# Designing a nanobody against an Ig-like domain from Acanthochromis polyacanthus

The target is an Ig-like domain-containing protein from Acanthochromis polyacanthus.

Target sequence: AQVSDVHAQTMIGVEKITADLGENVSLPCKAPNNNKTITAVEWSRPDQDPDYVLFYQDGYIHPHNQHPSYQHRVDLQDKELRDGNFSLILKNVTKEDTGRYKCYVYETGKTIELISIIDLEVHGEFVLRVQFVCHSAM

Starting nanobody, numbered sequentially along the chain: DVQLQASGGGSVQAGGSLRLSCVASQNISDFSSLGWYRQVPGSQRERVALIINGLIGYAGSVEGRFTISRDNAKNSIYLQMNNLKPEDSAVYYCRATSGRSYWGQGTQVTVSS

Folding the sequences together gives this model.
Amino acid sequence: AQVSDVHAQTMIGVEKITADLGENVSLPCKAPNNNKTITAVEWSRPDQDPDYVLFYQDGYIHPHNQHPSYQHRVDLQDKELRDGNFSLILKNVTKEDTGRYKCYVYETGKTIELISIIDLEVHGEFVLRVQFVCHSAM
Amino acid sequence: DVQLQASGGGSVQAGGSLRLSCVASQNISDFSSLGWYRQVPGSQRERVALIINGLIGYAGSVEGRFTISRDNAKNSIYLQMNNLKPEDSAVYYCRATSGRSYWGQGTQVTVSS
């Protein structure tokens, strides 16, 4: 079991995802085994302070530890916590969203497990075509 | 500014116990999360134990051996470390979060086989 846990952590590959500025993106996190009850899901960026992107517990996203830039821009794919799909929905991405995201699950046995590591890269410099069109018409 | 002072580290033989303490300069009930992290040279700090929104959680490597607790009256968080192993050797940092993170200065734990 402990060899499996260490092996799983060393086998958690970093998945690279790219997105264009202003898009909505899904960052994958799928639990491989649902035989333990999950009490909370955490998405975090270790390079930020505060480092929480989303902390989902008791049916809602807890805002107190959330970095302000993610307020109202994040959601969890499976809010019922039944399908093991804890993917993060990140809306209207900006260049500041580029970084490394980690997905943790909190289990009833009081263990916090790292499930997924995503490197997100947001492409584009000022892709504000709607704003540009409006200013050009003036 | 919030200050966190960590203490209680030291040298012990494998199988031994230590209790770390972290005293905050303000009421710890004001923080949304409290925790202990550790770091060995050349590595990033890793999460050891956390109290957040009524949940307590541990890294798998310490579950069953370490216990995080708090004493609001003393503005203190603790980490009871039992059955210590050489791989537990690290600098241990306490952390408190309220809008931003506050970190203690660290206390060294050294476990010899």

All structures and binding outcomes here were computed, not measured.

## CDR2 and the target's aromatic residues

Round 1 tried I52K+I56T in CDR2. The binder's Ile52 lay against target Tyr52 and Phe55, while its Ile56 grazed target Lys110. The pair was predicted to weaken binding, leaving the starting design as the reference, the best so far. Both replacements kept those contacts, but binder Asn53 lost its hydrogen bond to target His62, which may explain the cost.

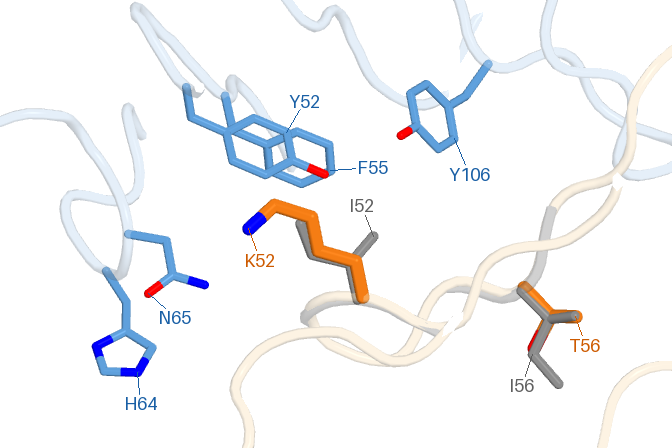
I52K+I56T near target Tyr52 and Phe55, with old side chains gray, new ones orange and target residues blue. Only one of the repeated predictions is pictured each time, with dashes for its possible hydrogen bonds; the discussion ignores those that don't recur across predictions.

Round 2 combined the same lysine with a CDR1 substitution, F31Y+I52K, where Phe31 had no stable target contact. The modelled interface deteriorated. Tyr31 found no partner, and although binder Arg47 gained a hydrogen bond to target Tyr52, the Asn53 bond vanished again. In this setting, Lys52 may have unsettled its neighbour.

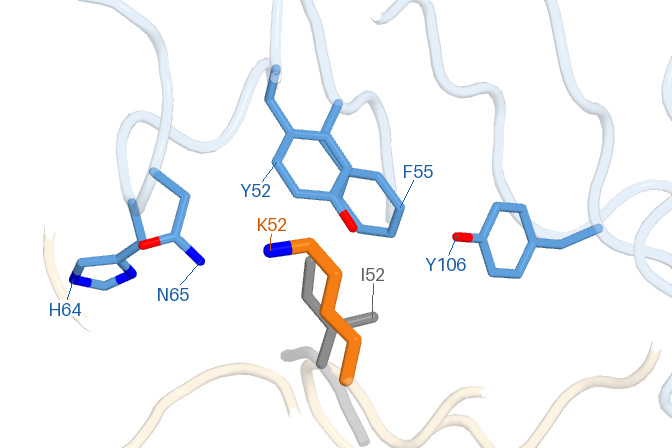
I52K beside target Tyr52, Phe55 and Tyr106.

In round 3 came S32A+N53P. Binder Ser32 hydrogen-bonded to target Asn65, while Asn53 rested on target Phe55 and His62 and hydrogen-bonded to Gln57 and His62. The change was predicted to be severely damaging, and no reliable complex emerged. Alanine lacks a hydroxyl, and proline restricts the backbone and cannot donate a hydrogen bond, so either could have contributed.

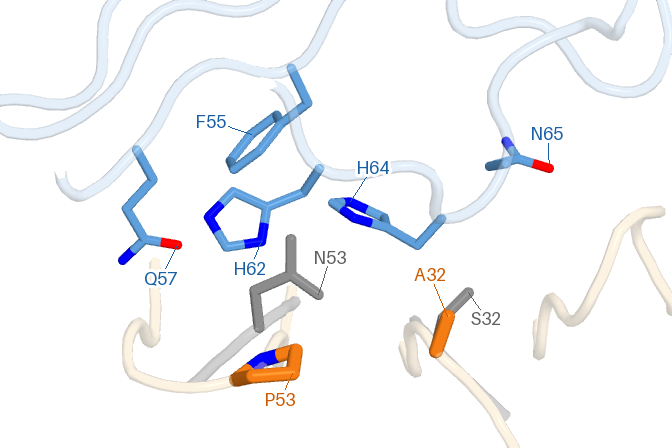
S32A+N53P with target Phe55, Gln57, His62 and Asn65.

Round 4, N53T+G57V, changed that asparagine along with binder Gly57, which brushed target Lys110 and Ile112. The modelled interaction got weaker. Thr53 kept the packing and bonded to target Gln57, but not to His62. Val57 met target Tyr106, Lys110 and Ile112, while binder Tyr58 lost its packing on Lys110, suggesting that the added bulk disturbed the fit.

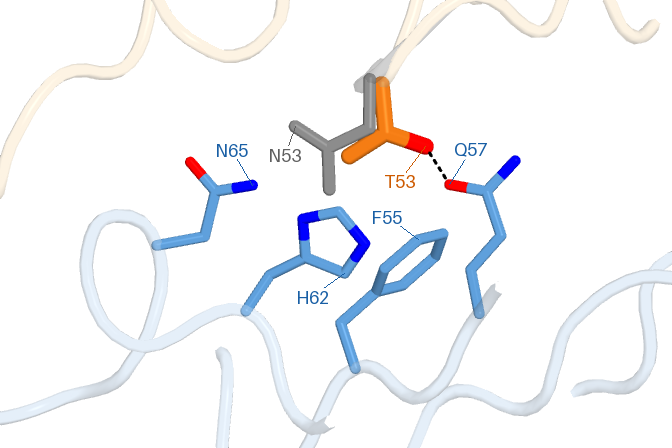
N53T among target Phe55, Gln57 and His62.

## The acidic loop and the strand edge

Round 5 introduced L50I+S101D. Binder Leu50 sat on target Tyr106 and Ile112, and Ser101 in CDR3 hydrogen-bonded to target Asp49. This was expected to reduce affinity. Ile50 preserved the packing, but Asp101 put a negative charge close to target Asp49 and Asp51, making repulsion the likelier explanation.

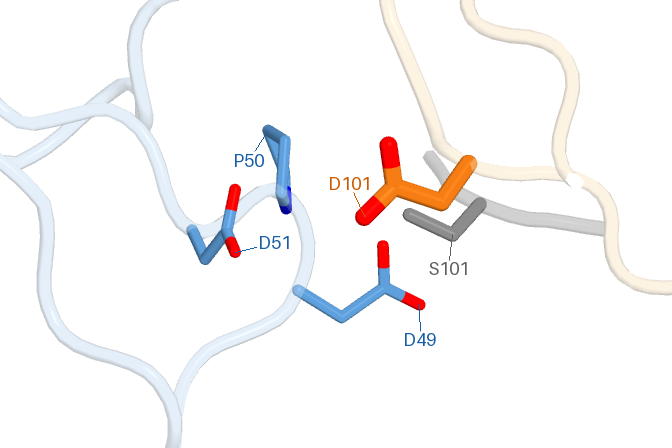
S101D beside target Asp49, Pro50 and Asp51.

I56E+G57D, in round 6, replaced binder residues that only skimmed target Lys110 and, for Gly57, Ile112. Predicted binding weakened sharply, with no dependable placement of the nanobody. The nearby lysine might seem to invite acids, but desolvating them beside hydrophobic Ile112 could be costly, as could losing glycine's flexibility.

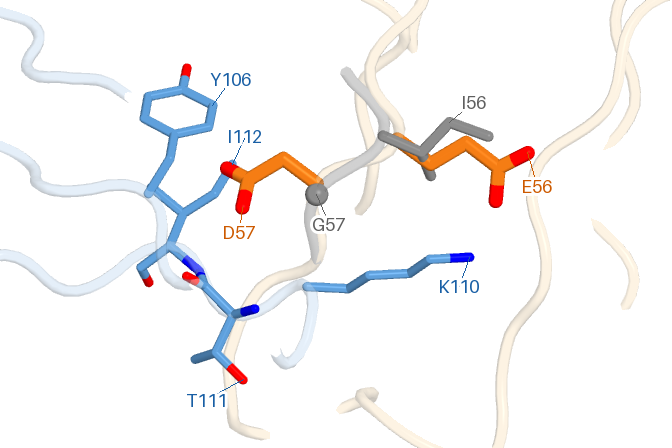
I56E+G57D laid onto the reference pose, near target Tyr106, Lys110 and Ile112.

Round 7 tested S32E+Y58T. Binder Ser32 bonded to target Asn65, and Tyr58 paired its backbone with target Lys110 and Ile112 while leaning on Lys110. The modelled interface deteriorated. Thr58 retained the backbone pairing but not the packing, and Glu32 touched target His64 and Asn65 without the hydrogen bond. Either loss might account for the result.

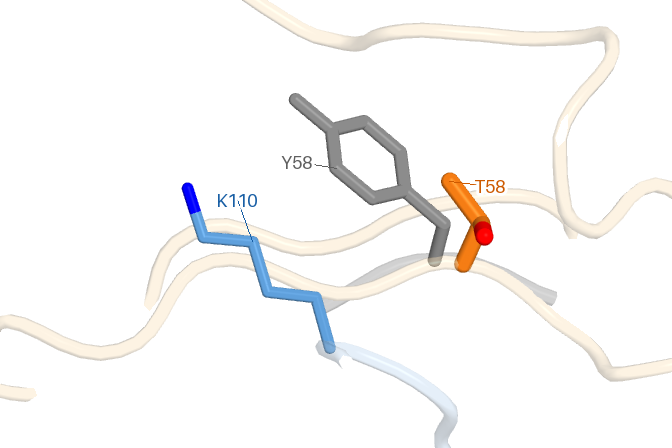
Y58T next to target Lys110.

## CDR3 and the CDR1 contact with target Asn65

Round 8 made R100H+S101R. Binder Arg100 lightly touched target Asp49 and Pro50, and Ser101 bonded to Asp49. The pair was predicted to be tolerated, with no clear gain, so the reference stayed. His100 remained peripheral, while Arg101 formed a salt bridge with target Asp51 and hydrogen bonds to the backbone of Pro46 and Gln48. The added contacts don't explain the flat result.

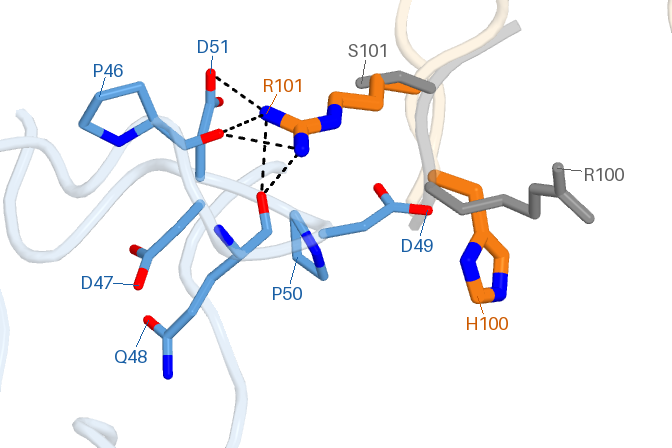
R100H+S101R along the target loop from Pro46 to Asp51.

Round 9 paired the histidine differently, as G99D+R100H. Like Arg100, binder Gly99 made only glancing contact, in its case with target Pro50 and His64. Expected affinity was essentially unchanged. Asp99 grazed Pro50 and His100 grazed Asp49, so these side chains probably lay too far out to matter much.

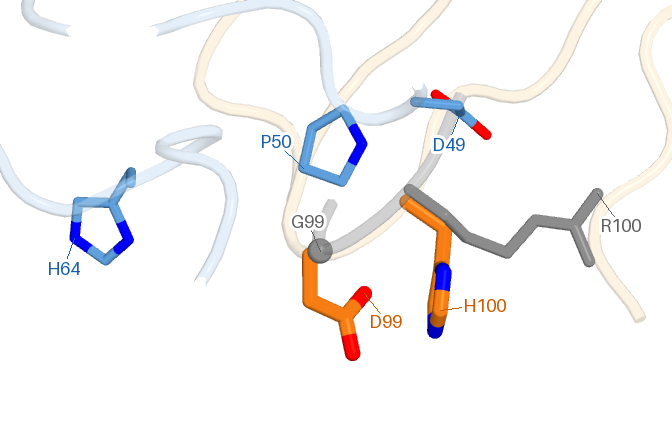
G99D+R100H near target Asp49, Pro50 and His64.

S33A+T97A, in round 10, trimmed binder residues at the fringe of target Asn65. The modelled interaction held about level, and the reference was kept. Both alanines still brushed Asn65, suggesting that neither hydroxyl had contributed much.

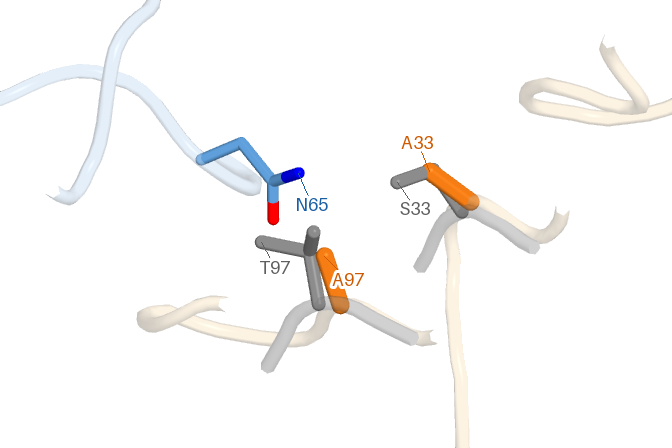
S33A+T97A around target Asn65.

Round 11 tried R95N+R100K. Binder Arg95 formed a salt bridge with target Asp51, whereas Arg100 was marginal. The substitutions were predicted to weaken binding. Neither new residue held a steady contact. Since position 100 had tolerated histidine, losing Arg95 was the likelier cause, even though binder Arg47 picked up a bridge to Asp51.

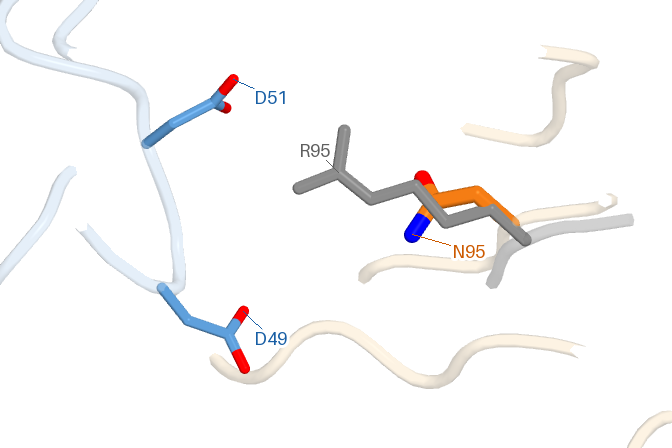
R95N opposite target Asp49 and Asp51.

Round 12 brought S33T+N53P, altering the binder's serine near target Asn65 and its asparagine against target Phe55, Gln57 and His62. The modelled interface deteriorated drastically, leaving no trustworthy pose. Proline was shared with round 3, which points toward it without isolating it.

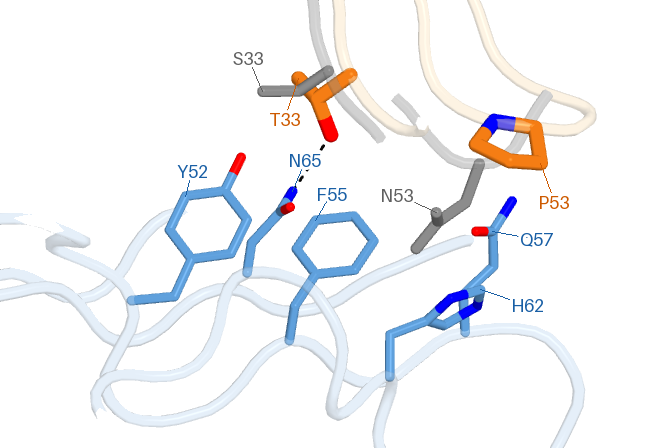
S33T+N53P with target Tyr52, Phe55, His62 and Asn65.

Round 13 tested S33I+I56T, at binder positions in faint contact with target Asn65 and Lys110, respectively. This was expected to enhance affinity, and both substitutions entered the reference. Ile33 packed against target Tyr52 and Asn65, while Thr56 still only grazed Lys110. The larger hydrophobic side chain plausibly filled space beside the aromatic ring, though it was never tried alone.

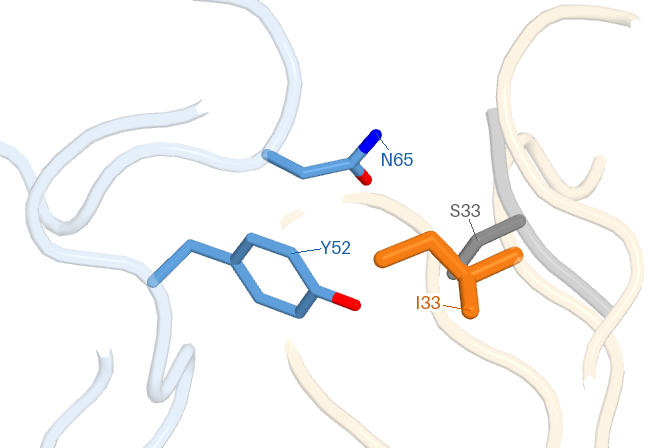
S33I beside target Tyr52 and Asn65.

## The loops around target His62, His64 and Tyr106

Round 14 applied I52K+S98Y to the new reference. Binder Ile52 now touched target Tyr106 as well as Tyr52 and Phe55, and Ser98 had no regular partner. The pair was predicted to be highly damaging. Lys52 gave up Tyr106 and bonded to the backbone of target His64, while Tyr98 stayed unengaged. Poor accommodation of the lysine's charge is possible, but the contacts hardly explain so large a drop.

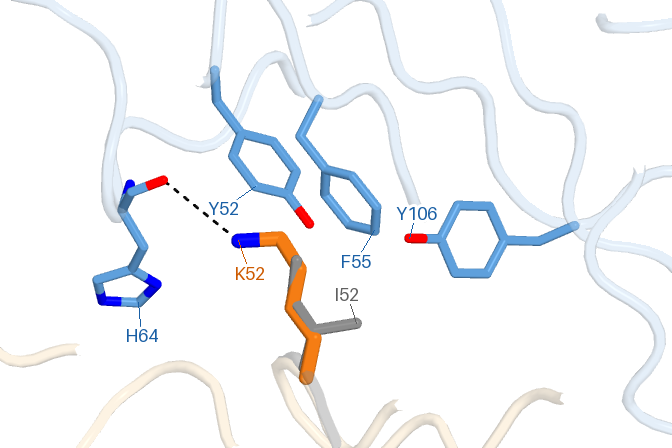
I52K among target Tyr52, Phe55, His64 and Tyr106.

In round 15, G57A+S98Y changed the glycine skimming target Lys110 and Ile112 together with the unengaged serine. The modelled interaction got weaker. Ala57 packed on target Tyr106 and Ile112, and Tyr98 again found nothing. Binder Ser32 lost its bond to target Asn65, and Tyr58 lost its Lys110 packing, as it had with Val57. Even a methyl group at position 57 may shift this strand.

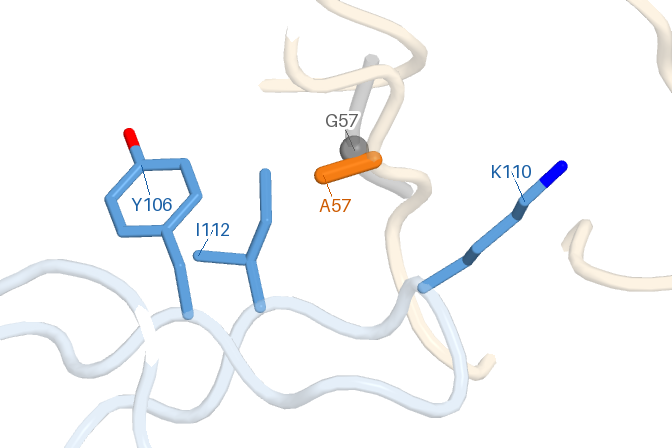
G57A near target Tyr106, Lys110 and Ile112.

Round 16 combined F31Y+S98Y, at binder positions that both lacked a stable target contact. The modelled interface improved, and this design became the reference. Tyr31 lay against target His64 and bonded through its backbone to Asn65, while Tyr98 brushed both. Binder Gly99 also gained a backbone bond to Asn65, and Ser32 lost its bond. Each tyrosine had appeared in weaker designs, so the benefit probably depended on their surroundings.

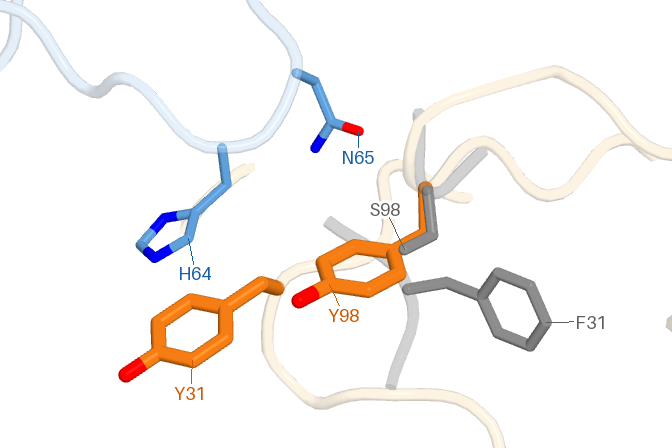
F31Y+S98Y near target His64 and Asn65, with the old binder laid onto the new pose.

Round 17 tried I52K+G54T. Binder Ile52 rested on target Tyr52, Phe55 and Tyr106, while Gly54 had no steady contact. The pair was predicted to strengthen binding and was carried forward. Lys52 now packed on target Phe55 and His62 and hydrogen-bonded to His62, and the Thr54 backbone bonded to target Thr108. Binder Ile33 reached Phe55, while Asn53 let go of Phe55 and Gln57. CDR2 seems to have resettled, giving the lysine a partner it had lacked before, though neither substitution can take sole credit.

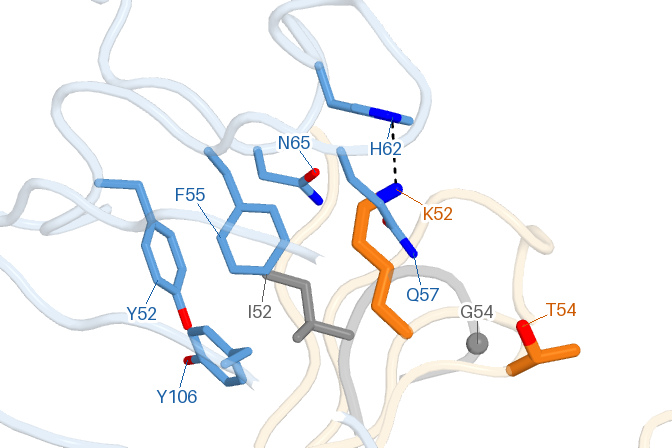
I52K+G54T with target Phe55, Gln57, His62 and Tyr106.

## What this target wants from a binder

The best design was that of round 17, F31Y+S33I+I52K+G54T+I56T+S98Y, with a confidently modelled interface and far stronger predicted binding than the start.

Final sequence: DVQLQASGGGSVQAGGSLRLSCVASQNISDYSILGWYRQVPGSQRERVALIKNTLTGYAGSVEGRFTISRDNAKNSIYLQMNNLKPEDSAVYYCRATYGRSYWGQGTQVTVSS

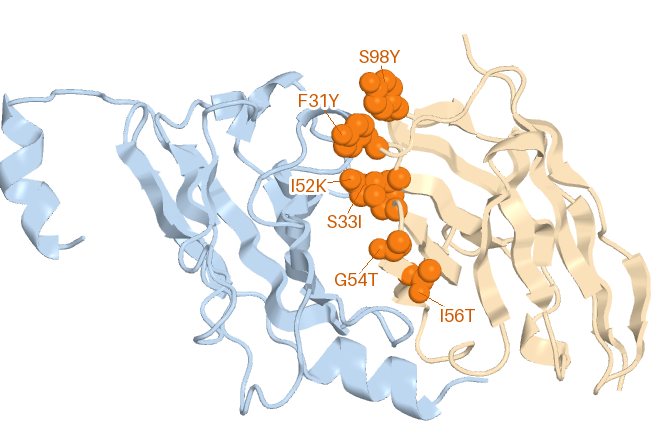
The whole final complex, with the target pale blue, the binder pale orange and the changed side chains as orange spheres.

The predictions favored hydrophobic cover for the target's aromatic face, with binder Ile33 on target Tyr52 and Phe55, Leu50 on Tyr106, and Leu55 across Phe55 and Tyr106. Positive charges met the acids: binder Arg47 paired with target Glu42, and Arg95 with Asp49 and Asp51.

Backbone hydrogen bonds held the edges. Binder Thr54, Thr56 and Tyr58 ran along the target from Thr108 to Ile112, while Tyr31, Thr97 and Gly99 engaged His64 and Asn65, with Tyr98 packing on His64. Lysine at binder position 52 was favored only alongside Thr54 and the earlier gains, where it reached target His62.

The predictions argued against proline at binder position 53, an acid at 101, and removing Arg95 or Tyr58, and every design that replaced Gly57 fared worse. Because all substitutions came in pairs, these preferences remain inferences that may shift with neighbouring residues.